# Fitting a minibinder to a Maestro-like HEAT-repeat surface

The surface covered by the binder was mostly helical: a patch of methionine, leucine and aromatic side chains bordered by lysines and glutamates. It belongs to a Maestro/Maestro-like HEAT-repeats domain-containing protein from Boreoeutheria.

Target sequence: MFRCVHFWGWRSLESSSGQGHTKTDKEMTVFQTSMCSILTQKKPAVLYGFFLETMSYVKNDLLRIRIAACKLAGIIVKQLSVHYLKKLDWPALRNSLQELQLDSDPGVRKAALETLKVLDSCSQHWQLALGLP

Starting binder: SDEEKKELIEILDEFLDAFKKAVKKAKKNGEDDKAVSKFLKIMAKIILNVLEELDDGKEDSSDDILLKVLEKIFKKFFL

Co-folded model of the target and the binder:
């Protein structure tokens, strides 16, 4: 957790120049979606653990990590089975993303809003599976 | 166990295949070829390092190793 500098410190310094990677963001999303699909089929409990870990990064000091964590969380939650969706603390998840809508960075605010839409859609789906009126 | 190691290797191979497909899509964006090639090298290093740790770590479950891979991928591409 607090040891990111141990492993990638030298690469973090080289790649922190603020390069525009908008096009690679789309390809990264495709890769992330594919990874999540593989995990849902073969290791769904691992995907659930990864979702919880991803959510721990939404308040990271680096805005790029906050944006990426929000987007990844949205990708993962769309692939979690109802079994794991039931285990989530939905009020806490929504509150965390709502706080990010007050973030100083417009990219973080946009990512948080998009992920909130995904959470709301997934929340409605599993509530119907529970047979709620 | 040997069954867990086989399953992990299959999952990691599927990850690499998925990454190569994403890399091919990025290639249509011109000078992005160098950036994509650098990401491919980083992905290969992460996978090889985890496989080396697997050979040494006997207590690790395939789930714990896979979570390490996912965390390393996430941190590498976002830092």
């Amino acid at each position: 957790m607090f040891r990111c500098v141990h492993f990638w410190g030298w690469r973090s310094l080289e790649s922190s120049s603020g390069q525009g990677h908008t096009k690679t963001d789309k390809e990264m999303t495709v890769f992330q979606t594919s990874m999540c699909s593989i995990l849902t089929q073969k290791k769904p409990a691992v995907l659930y653990g990864f979702f919880l870990e991803t959510m721990s990064y939404v308040k990271n000091d680096l805005l790029r990590i906050r944006i990426a964590a929000c987007k990844l969380a949205g990708i993962i939650v769309k692939q979690l089975s109802v079994h794991y969706l039931k285990k989530l603390d939905w009020p806490a998840l929504r509150n965390s993303l709502q706080e990010l809508q007050l973030d100083s960075d417009p990219g973080v605010r946009k990512a948080a809003l998009e992920t909130l839409k995904v959470l709301d859609s997934c929340s409605q789906h599993w509530q119907l599976a529970l047979g709620l009126p | 166990s040997d069954e867990e190691k086989k399953e992990l290797i299959e999952i990691l191979d599927e990850f690499l295949d998925a990454f190569k497909k994403a890399v091919k899509k990025a290639k249509k964006n011109g000078e992005d070829d160098k950036a994509v090639s650098k990401f491919l090298k980083i992905m290969a290093k992460i996978i090889l390092n985890v496989l080396e740790e697997l050979d040494d770590g006997k207590e690790d479950s395939s789930d714990d190793i896979l979570l390490k891979v996912l965390e390393k991928i996430f941190k590498k591409f976002f830092l």

The 79-residue binder had three helices and met the target mainly through the first and third. Every structure and effect on binding here was predicted by computation, and none was measured. Each candidate was built from the working design, the best so far, and compared with it. Residues are the binder's unless assigned to the target.

## 1. I11L, N29F, I73Q

In helix 1, I11 lay against target K42 and K43, and N29 against target K23. In helix 3, I73 touched target F31. The prediction flagged a large possible loss of affinity. No reliable complex emerged, so the cause could not be traced to one mutation.

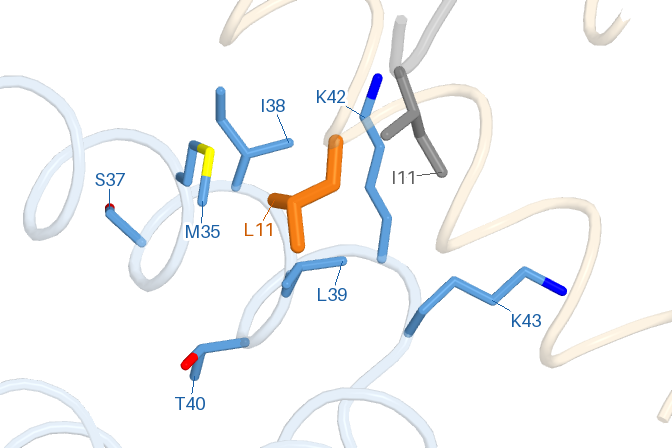
I11L laid onto the earlier pose near target K42 and K43, with the old side chain gray, the new one orange and target residues blue. Only one of the repeated predictions is pictured each time, with dashes for its possible hydrogen bonds; only those that persist from model to model count as bonds in the text.

## 2. E7L, F15G, S62Y

E7 formed a salt bridge with target K43, to which S62 was hydrogen-bonded. F15 rested on target M35, I38 and L39. This variant seemed, in the model, to bind far less strongly, and its position was uncertain. Glycine leaves a cavity and destabilizes helices, though losing the polar partners of target K43 may also have mattered.

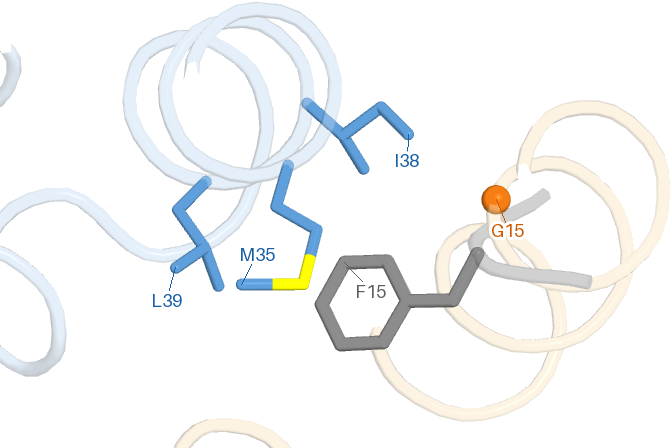
F15G laid onto the earlier pose beside target M35, I38 and L39.

## 3. E7D, K25S, F39Y

E7 paired with target K43, K25 leaned on target E27, and F39 in helix 2 had no lasting target contact. What these mutations did to predicted binding was weaken it greatly. With no trustworthy pose, one can only guess that aspartate, despite keeping the charge, was too short.

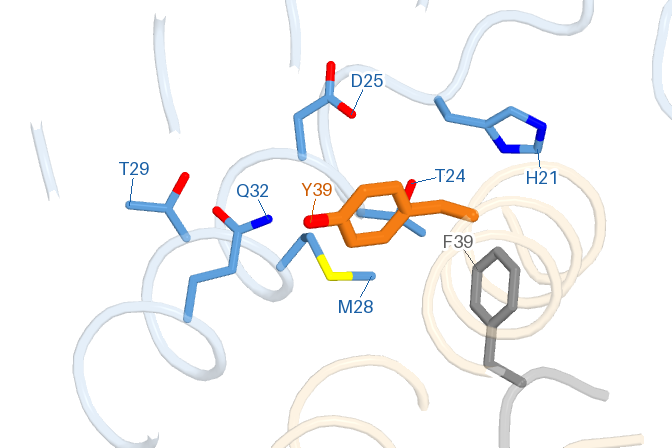
F39Y laid onto the earlier pose near target T24, M28 and Q32.

## 4. V36L

V36, in helix 2, made no consistent contact with the target. The V36L variant looked like a better binder in the prediction and became the working design. Leucine reached target T24 and E27 and the binder shifted, bringing F19 against target M28 but also E31 near the like-charged target E27. The longer side chain probably spanned a gap that valine could not.

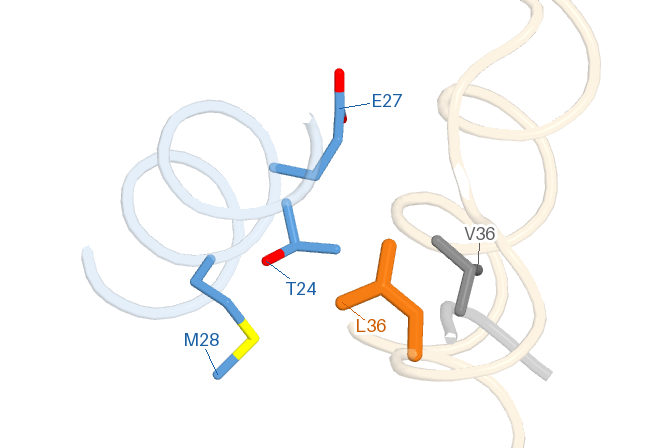
V36L with target T24, E27 and M28.

## 5. F15L, F19R, F77V

F15 covered target M35, I38 and L39, while F19 and F77 both met target M28 and F31. With these mutations introduced, the modelled complex was much weaker. The binder adopted another pose, with L15 against target W10 and neither R19 nor V77 engaged. Removing the rings together presumably dismantled the hydrophobic face.

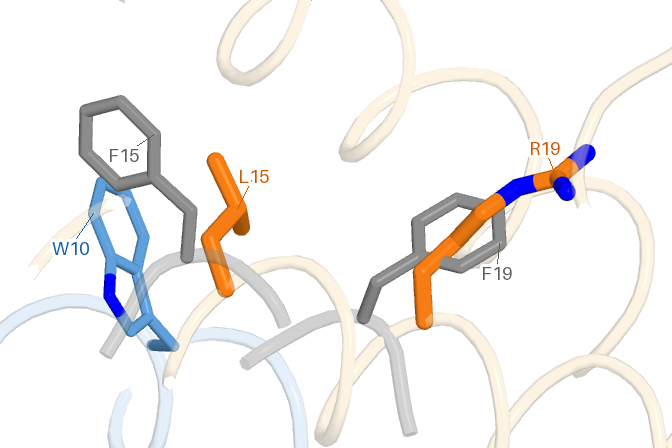
F15L and F19R near target W10, with the old binder laid onto the new pose.

## 6. E14R, D63P, L79Y

E14 touched target I38 and paired with target K42. D63 paired with target K43 and touched target V46, and the terminal L79 met target I65. The set was predicted to be highly unfavorable for binding, and no dependable pose was found. Arginine facing a lysine and proline in a helix were both plausible liabilities.

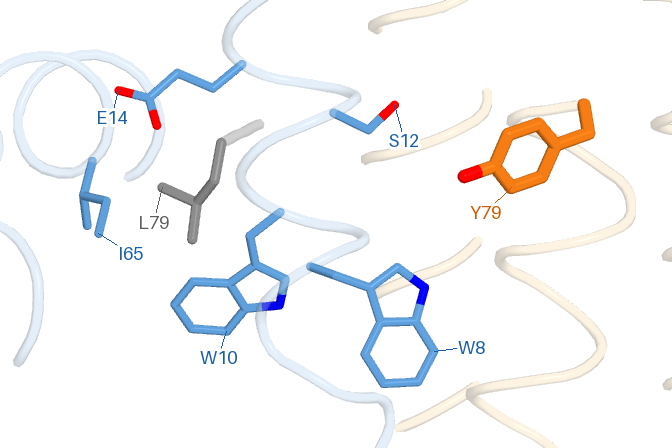
L79Y laid onto the earlier pose near target W10 and I65.

## 7. E31D, E71D, L79H

Loop residue E31 touched target K23 and sat near target E27. E71 lay against target E53 and hydrogen-bonded to target Y57, while L79 met target I65. The model flagged a possible steep drop in affinity and could not place the binder convincingly. The aspartates kept their charge near acidic neighbors while losing reach, and histidine made the terminus more polar; either might have hurt.

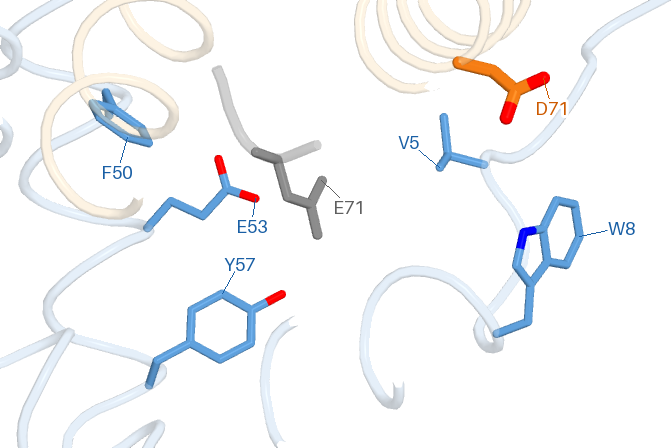
E71D laid onto the earlier pose beside target F50, E53 and Y57.

## 8. F74E

F74, in helix 3, nestled among target Y57, A68, A69 and L72. The F74E variant was predicted to bind far less strongly than the working design, with no credible pose. This lone mutation singled out position 74, most likely because a carboxylate neither fills a nonpolar pocket nor gives up its water cheaply.

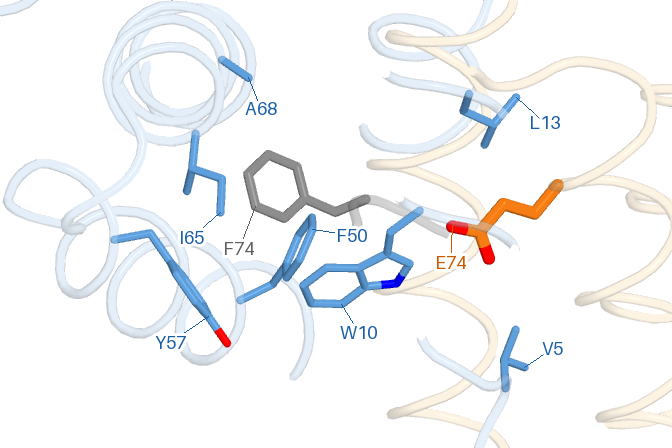
F74E laid onto the earlier pose near target F50, Y57 and A68.

## 9. E53D, D63H, F74Y

The binder's E53 grazed target M1 and F2, D63 paired with target K43, and F74 occupied the pocket by target A68 and L72. These changes sharply weakened computed binding and left the pose unresolved. The pocket may have had no room for a hydroxyl, but the salt-bridging aspartate was removed too.

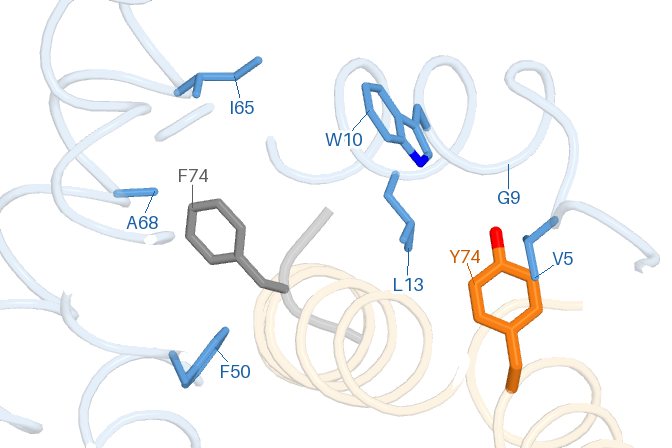
F74Y laid onto the earlier pose near target F50, I65 and A68.

## 10. A18E, I73L, L79Y

A18 lay against target F31, which I73 only brushed, and L79 touched target I65. In the model this looked like a much worse binder. The pose moved, none of the new side chains held a contact, and L67 left target V46. A charged residue facing the ring of target F31 was one likely cause.

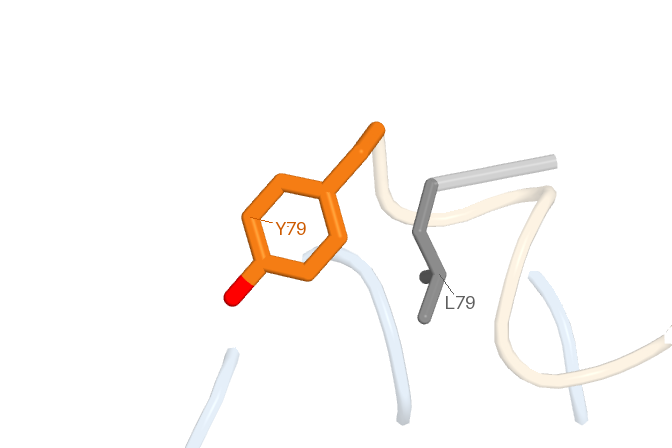
L79Y with the old binder laid onto the new pose and no target residue close enough to draw.

## 11. E14A, L36F, F78L

E14 met target I38 and K42, L36 met target T24 and E27, and F78 met target Q32 and A68. The predicted complex was far weaker. In a shifted pose, A14 kept only target I38, F36 merely skimmed target E27, and L78 touched target I65 and A68. F19 lost target M28 and L79 lost target I65, suggesting a poorer fit at both ends of that patch.

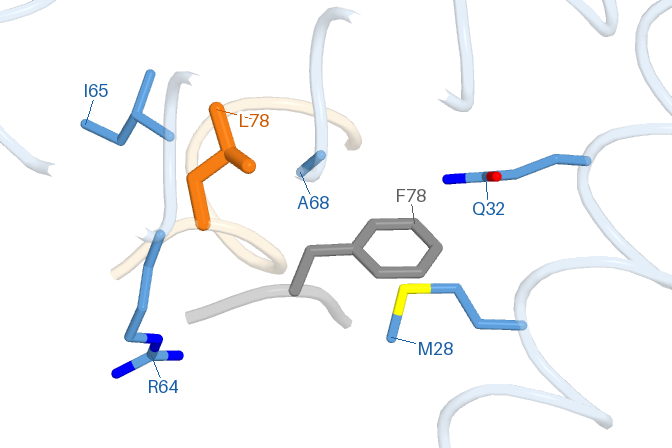
F78L with target Q32, I65 and A68.

## 12. F39K, E71L, L79V

F39 now touched target L13 and M28. E71 faced target E53 and bonded to target Y57, and L79 touched target I65. The combination was computed to be favorable for binding and became the working design.

L71 settled against target F50 and E53. V79 met target R64 and I65, with a backbone hydrogen bond to the arginine, while K39 only grazed target H21. As the binder shifted, L67 traded target V46 for E53 and I73 gained target M35. Replacing charge repulsion with nonpolar contact at position 71 was an attractive explanation, though it was not tested alone.

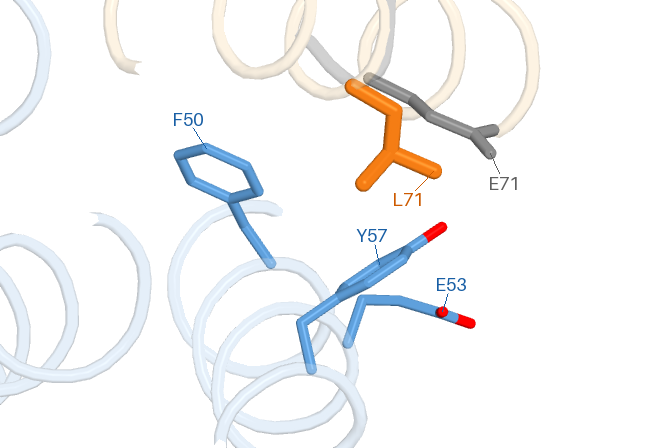
E71L with target F50, E53 and Y57, the old binder laid onto the new pose.

## 13. L8V, A22V, D55I

L8 and D55 had no regular target contacts, and A22 just brushed target E27 and F31. The prediction flagged a possible major loss of affinity. The binder took a different pose, with V22 against target F31 and V8 and I55 still unengaged. The contacts did not explain the loss.

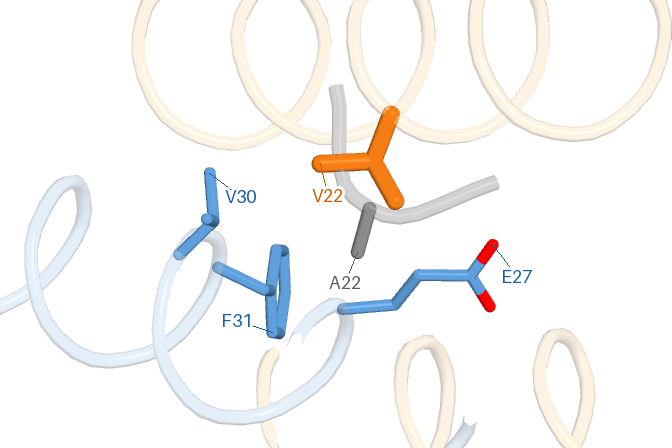
A22V with target E27, V30 and F31, the old binder laid onto the new pose.

## 14. I11W, L67Y, F78S

I11 lay along target K42 and K43, and L67 against target F50 and E53. F78 now sat among target F31, Q32, M35 and L72. The variant appeared to bind much less strongly in the model, which found no convincing pose. The bulky additions could have crowded the interface while serine left a hole.

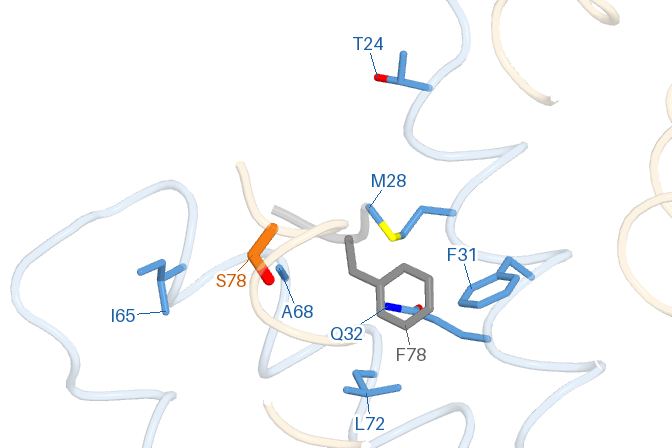
F78S near target F31, Q32 and L72.

## 15. E14A, A22V, K76R

E14 touched target I38 and paired with target K42, A22 lightly contacted target E27 and F31, and K76 had no persistent partner. These mutations strengthened predicted binding and were carried into the working design.

After a shift in pose, V22 fitted against target E27, V30 and F31, A14 retained target I38, and R76 remained free. Valine's extra bulk plausibly helped, and the salt bridge to target K42 appeared dispensable. Yet E14A and A22V had each occurred in a much poorer candidate, so their value may have depended on the accompanying changes.

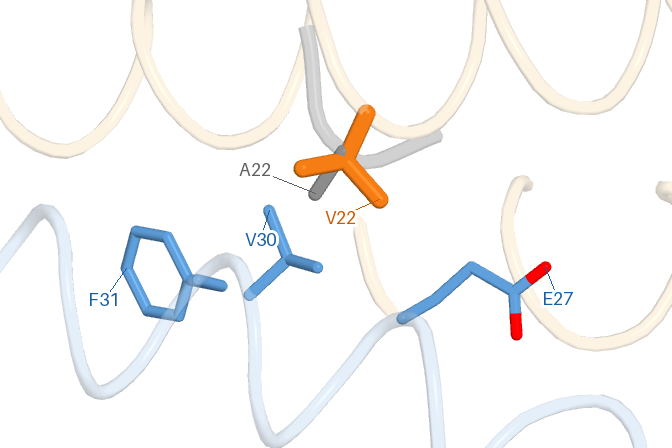
A22V with target E27, V30 and F31, the old binder laid onto the new pose.

## 16. F19R

F19 lay against target M28 and F31. The F19R variant looked like a far worse binder by prediction, with no reliable placement. A flexible, charged side chain probably could not replace the ring on this greasy patch, which also fitted candidate 5.

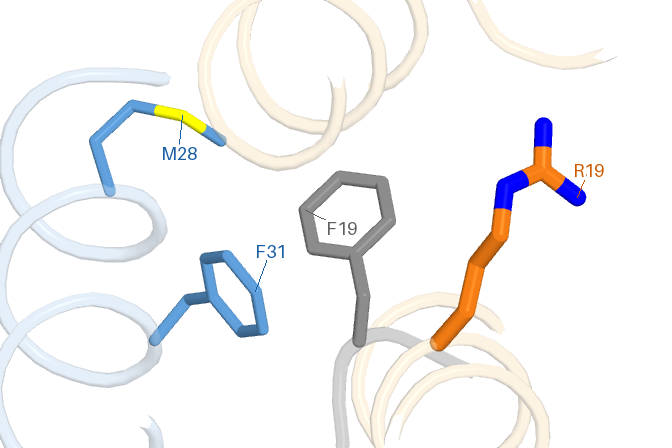
F19R laid onto the earlier pose beside target M28 and F31.

## 17. D33T, A35E, L54K

Loop residue D33 and helix 2 residue L54 had no stable target contacts, and A35 grazed target T24. With these changes the modelled complex was about as tight as before, and the working design stood. E35 rested against target T24, while T33 and K54 stayed clear. These peripheral positions apparently tolerated polar substitutions.

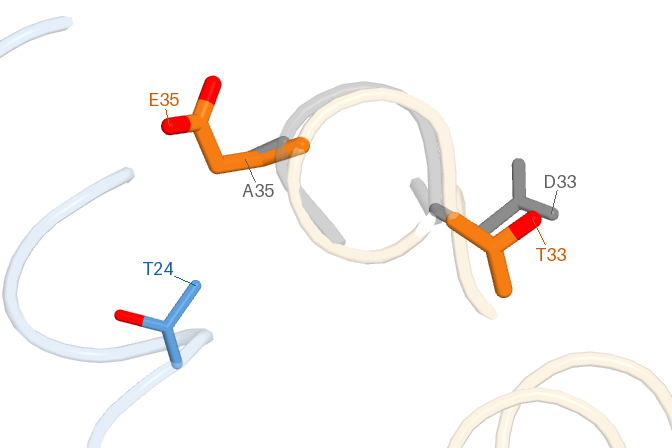
A35E and D33T with target T24.

## 18. D63Q, F77M, V79N

D63 met target K43 and V46, F77 met target M28 and F31, and V79 met target R64 and I65. The set was predicted to be strongly unfavorable for binding and gave no secure pose. It removed a charge, a ring and a nonpolar terminal side chain, any of which could have been responsible.

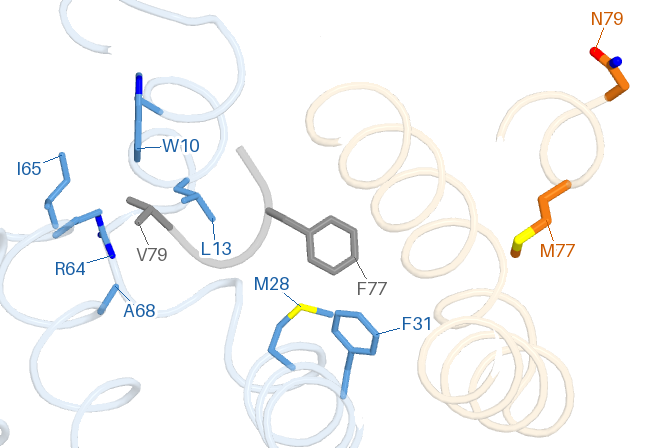
V79N and F77M laid onto the earlier pose near target M28, F31, R64 and I65.

## 19. D63Y, F74I, R76Y

D63 paired with target K43, F74 was surrounded by target F50, Y57, I65, A68, A69 and L72, and R76 had no steady partner. The model flagged a possible large fall in affinity and left the pose undetermined. Isoleucine may have fitted the pocket poorly despite being hydrophobic, although D63 was again lost at the same time.

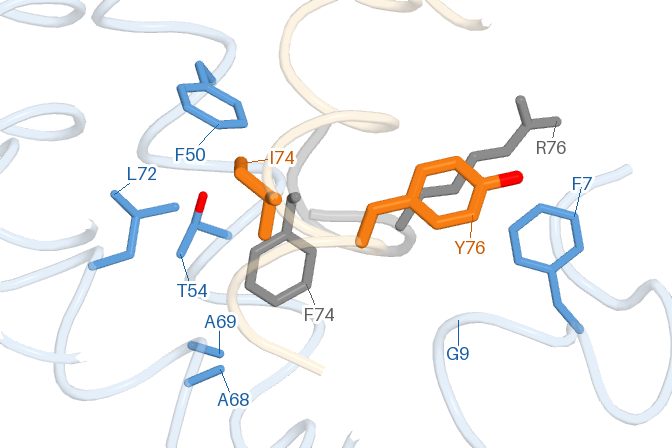
F74I and R76Y laid onto the earlier pose near target F50, A68, A69 and L72.

## What this target wants from a binder

The best design was candidate 15, carrying E14A, A22V, V36L, F39K, E71L, K76R and L79V. Its interface was modelled with confidence, and it was predicted to bind far better than the starting design.

Final binder: SDEEKKELIEILDAFLDAFKKVVKKAKKNGEDDKALSKKLKIMAKIILNVLEELDDGKEDSSDDILLKVLLKIFKRFFV

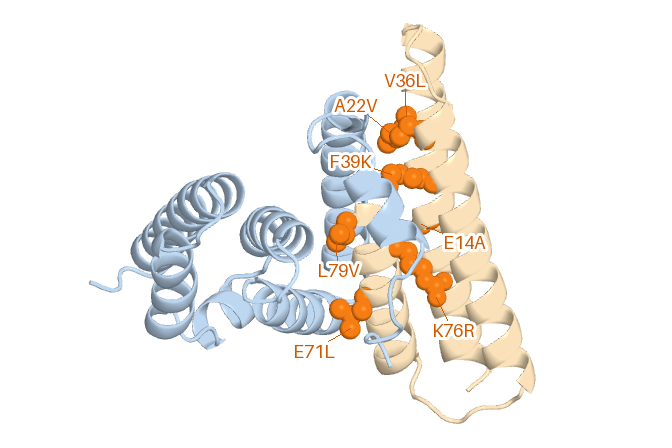
The final complex, with the target pale blue, the binder pale orange and side chains that differ from the start as orange spheres.

The predictions favored a broad aromatic face. The clearest cases were F74, in the pocket by target Y57, A68, A69 and L72, and F19, over target M28 and F31, since a single charged replacement at either was very costly. F15, F77 and F78 extended this face across target M28, F31, M35 and L39, though they were only changed alongside other residues. L66 and L70, never varied, also covered target L39.

Around that core, the predictions favored modest aliphatic side chains: leucine at 36 by target T24 and E27, valine at 22 by target V30 and F31, leucine at 71 by target F50 and E53, and valine at 79 by target R64 and I65. Only the leucine at 36 was shown to help by itself.

At the edge, they favored keeping E7 and D63 as acidic partners for target K43. Every candidate altering either fared much worse, although always with other mutations present. They argued against putting charge into the nonpolar center, shrinking the phenylalanines, or placing tyrosine or polar side chains at the C-terminus.